# Side-chain swaps in an antibody against a Vibrio CPXCG protein

The target was a CPXCG motif-containing cysteine-rich protein from Vibrio: MKKMIGRTIECPHCGHHVPVSFDTSLGSEEFYDDCPACCNPIHFNLNVDEQNNDVDIYVDADDEQYF

The starting binder was an antibody Fv: VH: QVQLQESGPGLVKPSETLSLTCTVSGGSISDEDYEWGWIRQPPGKGLEWIGSILYTGLSLYNPSLKSRVTISVDTSKNQFSLKMNSMTAADTAVYYCAREHNAETPDSDGYFPNYFDYWGQGTLVTVSS VL: QSALTQPPSVSGAPGQRVAISCTGSSANPGSRLYVHWYQQLPRTAPKLLIYGNDKRPSGVPDRFSGSQSGTSASLVITGLQPEDEADYFCQSLESKTLRLVFGTGTKVTVL

The two are predicted to dock like this:
Amino acid sequence: MKKMIGRTIECPHCGHHVPVSFDTSLGSEEFYDDCPACCNPIHFNLNVDEQNNDVDIYVDADDEQYF
Amino acid sequence: QVQLQESGPGLVKPSETLSLTCTVSGGSISDEDYEWGWIRQPPGKGLEWIGSILYTGLSLYNPSLKSRVTISVDTSKNQFSLKMNSMTAADTAVYYCAREHNAETPDSDGYFPNYFDYWGQGTLVTVSS
Amino acid sequence: QSALTQPPSVSGAPGQRVAISCTGSSANPGSRLYVHWYQQLPRTAPKLLIYGNDKRPSGVPDRFSGSQSGTSASLVITGLQPEDEADYFCQSLESKTLRLVFGTGTKVTVL
Repeated sequence: MKKMIGRTIECPHCGHHVPVSFDTSLGSEEFYDDCPACCNPIHFNLNVDEQNNDVDIYVDADDEQYF
Repeated sequence: QVQLQESGPGLVKPSETLSLTCTVSGGSISDEDYEWGWIRQPPGKGLEWIGSILYTGLSLYNPSLKSRVTISVDTSKNQFSLKMNSMTAADTAVYYCAREHNAETPDSDGYFPNYFDYWGQGTLVTVSS
Repeated sequence: QSALTQPPSVSGAPGQRVAISCTGSSANPGSRLYVHWYQQLPRTAPKLLIYGNDKRPSGVPDRFSGSQSGTSASLVITGLQPEDEADYFCQSLESKTLRLVFGTGTKVTVL
């Protein structure tokens, strides 16, 4: 059963297009991966609803604030 | 060669549920290179993506509509369907089904392209008492 | 609200050139728009016209061409013909939610 979703995202830092395959087989996850152009971390939020068999994907810049 | 055809009622009462079916012919709904989408167009207005579904049943939705939309697939009938709850007059639109090109691997340019290459002719759904 | 802005209308005489812009909202200097274009003739379904900014499917006349620069893409029709009178939409992927989005649409009028 196909559980991979391919999308080409735009890096929120520099705008470079990055092809990404999202693996939905292990459920929801939150992760960072570096942009291959600017090296800044891209934040991904993969929300899998296994009961309804749907997925939401969110992409943003890592802007956590620490002192 | 691939053809898509929407079917379902053209009139829906307010607060009730819209049910539409798209029948695919001249190709297989189980082709891994494609996703299957629903798009709507209110009269005289632009196009709004509702959601897409893979032949495995995995679906993606427009976040603004997700709370009242369900898309499903029946591979044995070569069909996919749209269910939209709590219809209002603002949901009056032409509803299209379409095939979305999006292969499992990036194309030769390194992209997952996400374009709609074949469309059904559309069906007008009017929400009125 | 759409993230892809197009002019509401453009017009030209038969044989002339018209251009339709599609502008994204990204402020990133490295941003490159990646769009597809659809033609919607009156009272018909949209039809794929250009994909991947500049690629023309089989059966689309070569007087239709696409290009991209920065946060903007352009559809150009040369040798404008009466049958080109239609609505034209660009389409891309919204960057934060990966929602498929269509441009605001441009009506081309042939004078």

The site consisted mostly of target strands. Heavy-chain CDR-H2 paired its backbone with target N53 and V55, while CDR-H3 lay across target G6, R7, T8 and P19. Light-chain CDR-L1 met the cysteine-bearing stretch from target E10 to H17, and CDR-L3 reached a hydrophobic patch around target I9, F22 and I57. Numbering is sequential along each chain, rather than by an antibody convention.

All structures and outcomes here were predicted by computation, not measured.

## Light-chain N28→R + T97→I

This design was predicted to bind more weakly than the starting antibody. Light-chain N28 had hydrogen-bonded to the backbone of target C11 and P12. Arginine kept the C11 bond and added a salt bridge to target E10, but heavy-chain Y111 lost its hydrogen bond to target H17. Isoleucine rested against target Y58 as threonine had. Neither swap could be blamed alone.

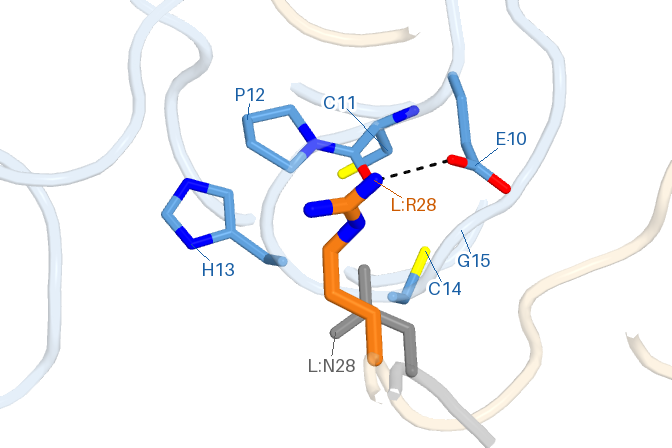
Light-chain N28→R beside target E10 to G15, with the old side chain gray, the new one orange and target residues blue. The close-ups each come from a single predicted structure, whose polar contacts are dashed; the discussion ignores those that don't recur across predictions.

## Light-chain L98→R

Predicted affinity was far lower with L98→R. Leucine had nestled among target R7, I9, F22, I57 and V59. Arginine added a hydrogen bond to the backbone of target T8 but lost F22 and V59. Its charge probably suited neither the hydrophobic patch nor the neighboring target R7.

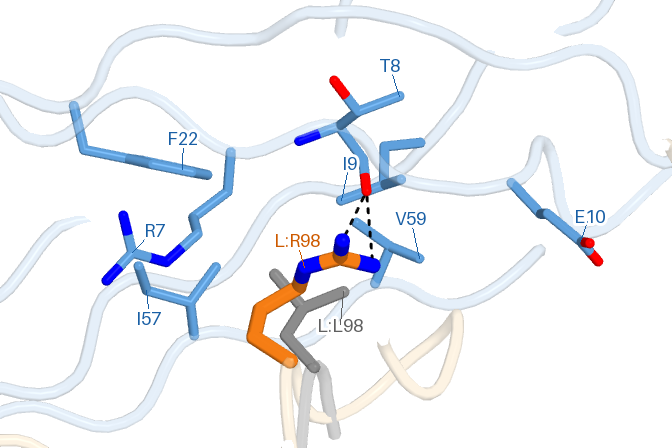
Light-chain L98→R among target R7, I9, F22, I57 and V59.

## Heavy-chain L58→I + light-chain L93→S

Together these swaps were computed to be unfavorable. Heavy-chain L58 had touched target I5, T24, N53, D54 and V55, whereas isoleucine, which branches nearer the backbone, met only target K3 and V55. The small light-chain serine gave up leucine's contact with target R7. Either loss of packing could have mattered.

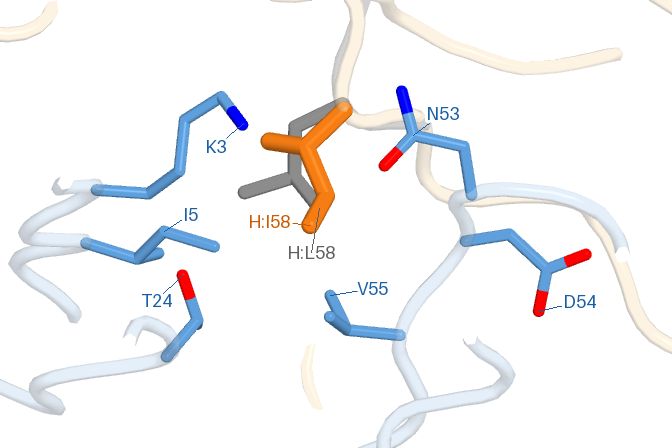
Heavy-chain L58→I with target K3, I5, T24 and N53 to V55.

## Heavy-chain L60→G + light-chain S31→T

This pair was predicted to be severely damaging. Heavy-chain L60 had covered target I5 and V55, and light-chain S31 had hydrogen-bonded to target E10. The new complex could not be modelled reliably, so its contacts were unknown. Glycine removes a side chain and loosens the backbone, a plausible but unproven cause.

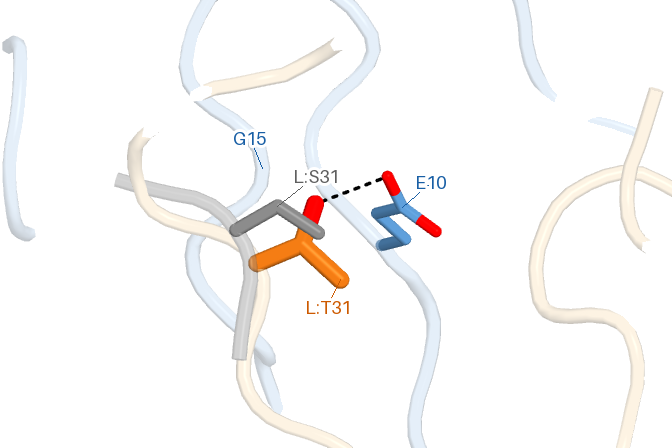
Light-chain S31→T near target E10 and G15.

## Heavy-chain A103→P

The A103→P design was predicted to bind more tightly and replaced the starting antibody as the running best. Neither alanine nor proline held a lasting contact with the target. Nearby, however, heavy-chain P106 now met target P19, and heavy-chain N114 met target R7. Proline restricts backbone rotation, so it may have favored a CDR-H3 shape that presented these neighbors better.

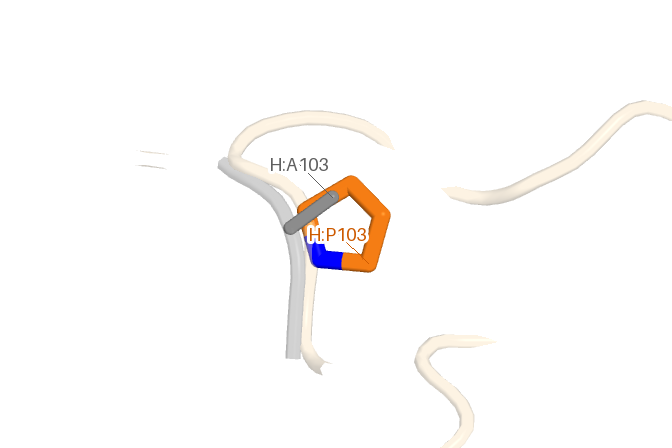
Heavy-chain A103→P, with no target residue near enough to draw.

## Heavy-chain E104→L + light-chain G30→R

Added to A103→P, these swaps were expected to enhance affinity, and both entered the running best. Heavy-chain E104 had lain against target K2, while leucine only grazed target S21. Light-chain G30 had just brushed target C14 and G15, while arginine settled against C14. That added surface may have helped, although the swaps were not tried separately.

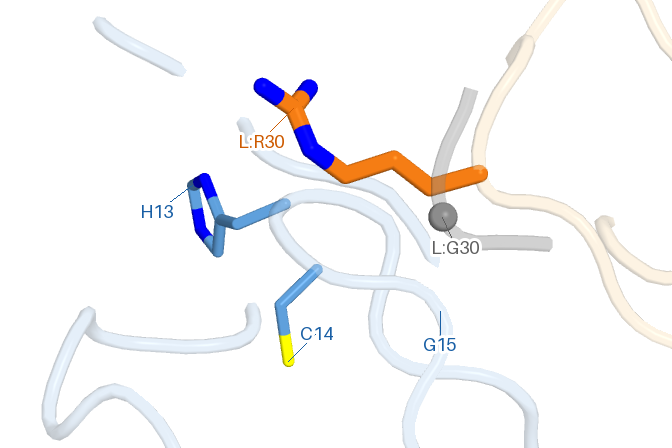
Light-chain G30→R beside target H13, C14 and G15.

## Heavy-chain G110→P

Predicted affinity was lower with G110→P. Glycine had only skimmed target T8 and P19; proline made a backbone hydrogen bond to T8 and leaned on P19. However, heavy-chain Y111 lost its T8 contact and its hydrogen bond to target H17, and heavy-chain F112 lost target G6. Stiffening this position apparently disturbed the adjacent aromatic residues.

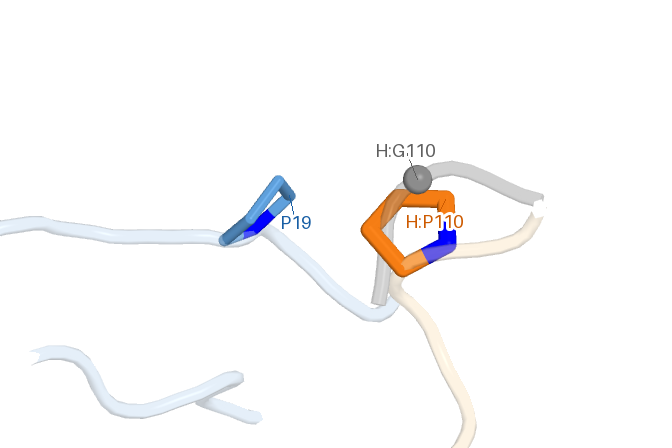
Heavy-chain G110→P next to target P19.

## Light-chain E94→D

E94→D was computed to be strongly unfavorable. Neither residue consistently touched the target, and the contacts did not explain the result. Aspartate keeps the charge but is one methylene shorter, which might have altered the shape of CDR-L3.

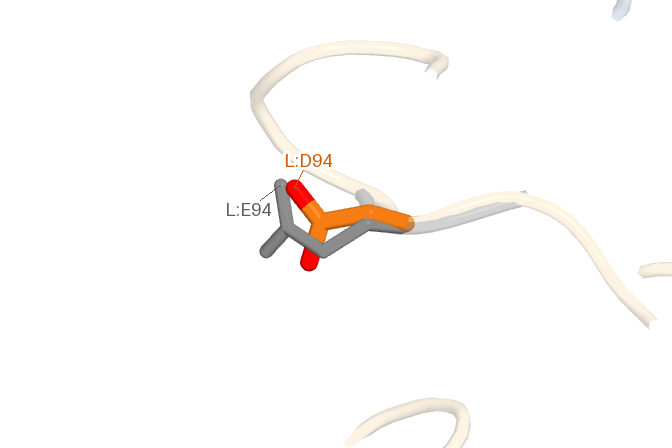
Light-chain E94→D, with no target residue within drawing range.

## Light-chain L98→W

With L98→W, the antibody was predicted to bind much more weakly. Tryptophan retained target R7 but lost leucine's contacts with target I9, F22, I57 and V59. Read alongside the arginine swap, this suggested that the patch needed a compact shape as well as hydrophobicity.

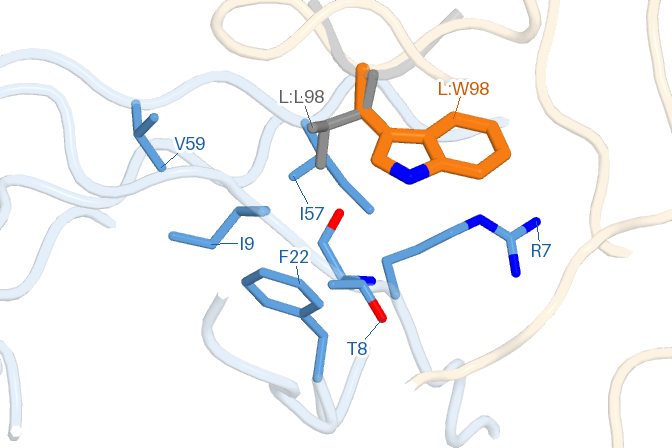
Light-chain L98→W with target R7, I9, F22, I57 and V59.

## Heavy-chain E35→Q

This swap was expected to reduce affinity. Glutamate had formed a salt bridge with target R7, whereas glutamine made only glancing contact. Because the two side chains are similar in size, the comparison pointed to the negative charge as the useful feature.

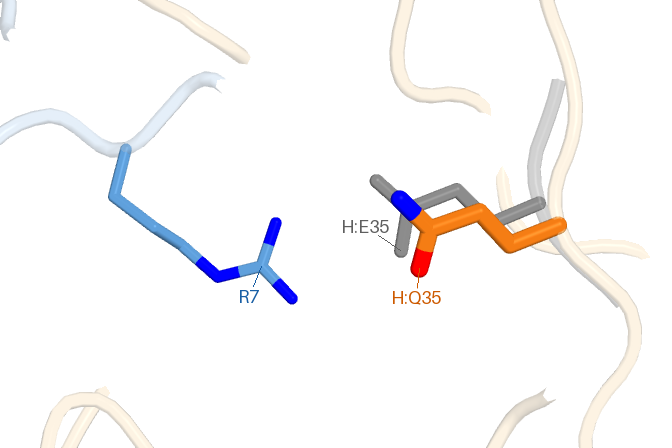
Heavy-chain E35→Q beside target R7.

## Light-chain N28→F + L98→R

The combination was predicted to be highly damaging. Phenylalanine lost asparagine's hydrogen bond to the backbone of target P12 and found no stable partner. Arginine formed a salt bridge with target D56 but left target R7, I9, F22 and V59, while heavy-chain K66 lost its own bridge to D56. As with L98→R alone, new polar contacts seemed a poor exchange for leucine's fit.

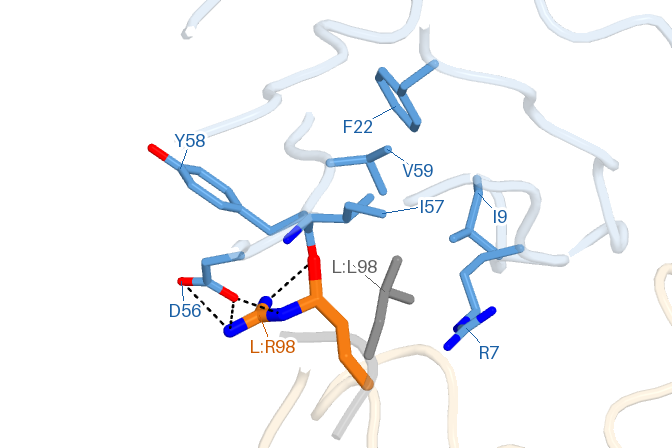
Light-chain L98→R with target R7, I9, F22 and D56 to V59.

## Heavy-chain N114→Y

N114→Y gave a lower predicted affinity. In the running best, asparagine lay against target R7, but tyrosine kept no regular contact with the target. The ring may have been too bulky to sit in the same way.

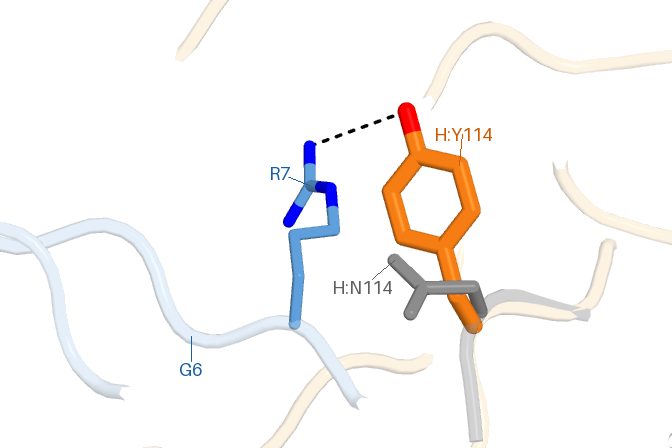
Heavy-chain N114→Y near target G6 and R7.

## Light-chain K96→I

K96→I was computed to be unfavorable. Both residues made a backbone hydrogen bond to the backbone of target V59, so the local contacts offered no explanation. Elsewhere, heavy-chain T56 lost touch with target M1, possibly reflecting a small shift in the complex.

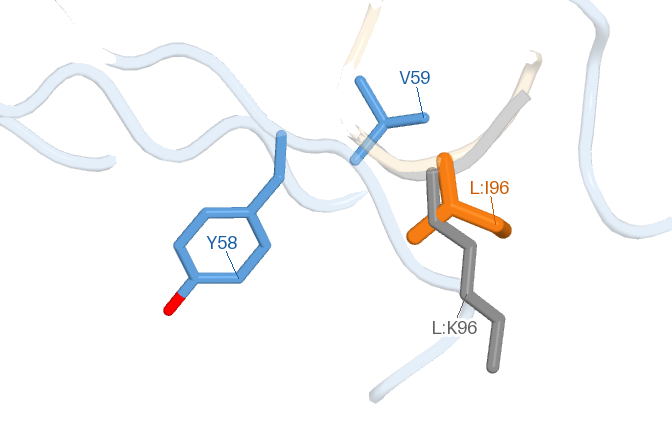
Light-chain K96→I alongside target Y58 and V59.

## Heavy-chain N102→Q + light-chain L100→F

These swaps were predicted to be tolerated, with no clear change, and were not carried forward. Glutamine traded asparagine's hydrogen bond to the backbone of target G6 for bonds to target K2. Phenylalanine reached target R7, where leucine had made no stable contact. Other heavy-chain residues also gathered around K2, so additional contacts did not guarantee a predicted gain.

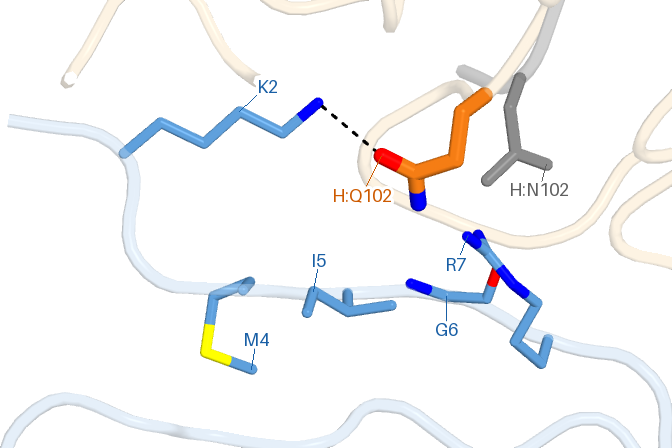
Heavy-chain N102→Q with target K2 and M4 to R7.

## Heavy-chain L58→Q + light-chain R32→K

Predicted affinity was essentially unchanged, and the running best stood. Glutamine lost leucine's contacts with target I5, N53 and D54 but kept V55, touched K3 and hydrogen-bonded to T24, perhaps in compensation. Lysine preserved arginine's backbone hydrogen bond to target H17, though not the one to target E10.

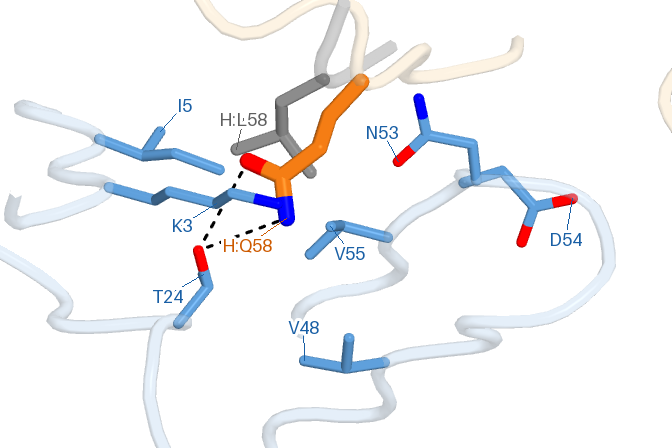
Heavy-chain L58→Q among target K3, I5, T24 and N53 to V55.

## Heavy-chain P106→M + light-chain R30→S

This pair was expected to reduce affinity sharply. Methionine kept proline's contact with target P19, but serine lost arginine's contact with target C14, and heavy-chain N114 came away from target R7. Both a looser CDR-H3 and a smaller CDR-L1 surface could have contributed.

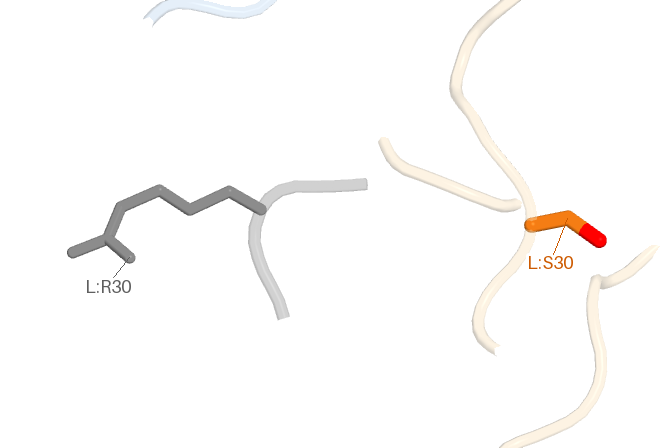
Light-chain R30→S, with the old binder laid onto the new pose and no target residue close enough to draw.

## Light-chain R30→S + Y34→T

The design was predicted to bind more weakly. Here serine retained arginine's contact with target C14, and threonine hydrogen-bonded to target H17, which tyrosine had scarcely reached. These contacts did not account for the decline. Both designs containing R30→S lost ground, hinting that arginine was useful, but neither isolated it.

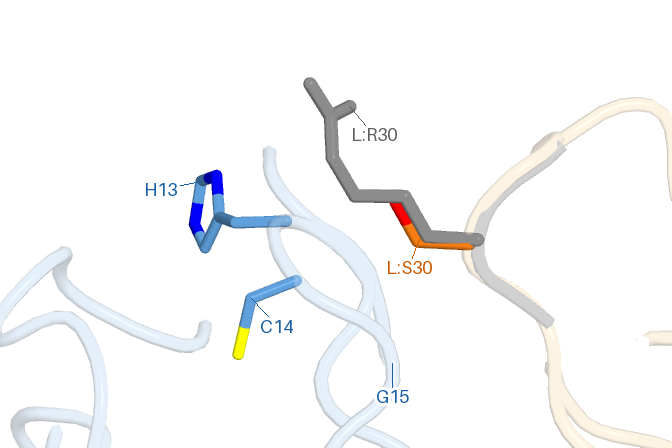
Light-chain R30→S beside target H13, C14 and G15.

## Heavy-chain N114→W

N114→W was predicted to be damaging. Tryptophan lay against target R7, as asparagine had. Since tyrosine lost that contact and tryptophan kept it, touching R7 could not explain both outcomes. Limited room for a large ring was a more consistent inference.

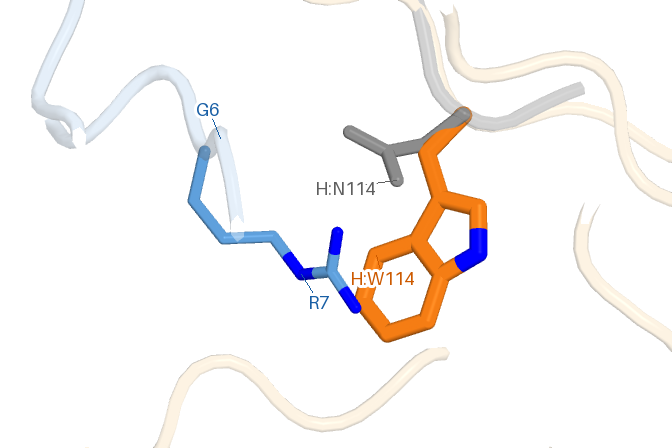
Heavy-chain N114→W near target G6 and R7.

## Heavy-chain A103→P + E104→L + light-chain G30→R

The best design overall carried these three swaps and was predicted to bind more tightly than the starting antibody: VH: QVQLQESGPGLVKPSETLSLTCTVSGGSISDEDYEWGWIRQPPGKGLEWIGSILYTGLSLYNPSLKSRVTISVDTSKNQFSLKMNSMTAADTAVYYCAREHNPLTPDSDGYFPNYFDYWGQGTLVTVSS VL: QSALTQPPSVSGAPGQRVAISCTGSSANPRSRLYVHWYQQLPRTAPKLLIYGNDKRPSGVPDRFSGSQSGTSASLVITGLQPEDEADYFCQSLESKTLRLVFGTGTKVTVL

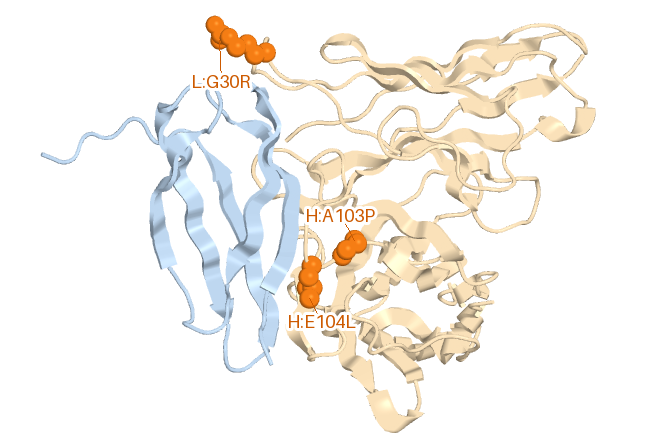
The whole final complex, with the target pale blue, the binder pale orange and the side chains changed from the start as orange spheres.

In its confidently modelled interface, heavy-chain S59 and light-chain K96 paired with the backbone of the target strand from N53 to V59. Heavy-chain L58 and L60 covered target I5 and V55, heavy-chain K66 formed salt bridges with target D54 and D56, and heavy-chain Y111 and F112 lay over target T8, H17 and P19.

The predictions most clearly favored a compact, hydrophobic leucine at light-chain 98, a negative charge at heavy-chain 35 opposite target R7, and proline at heavy-chain 103. They also favored retaining heavy-chain G110 and N114 and light-chain E94 and K96. Support for light-chain R30 and heavy-chain L60, L104 and P106 came only from paired swaps, while heavy-chain 58 accepted glutamine in one pairing.

The predictions disfavored arginine or tryptophan at light-chain 98, neutralizing heavy-chain E35, proline at heavy-chain 110, large rings at heavy-chain 114, and even the shortening of light-chain E94. Overall, they favored preserving the hydrophobic fit and charge pairing around target R7 over adding contacts at their expense.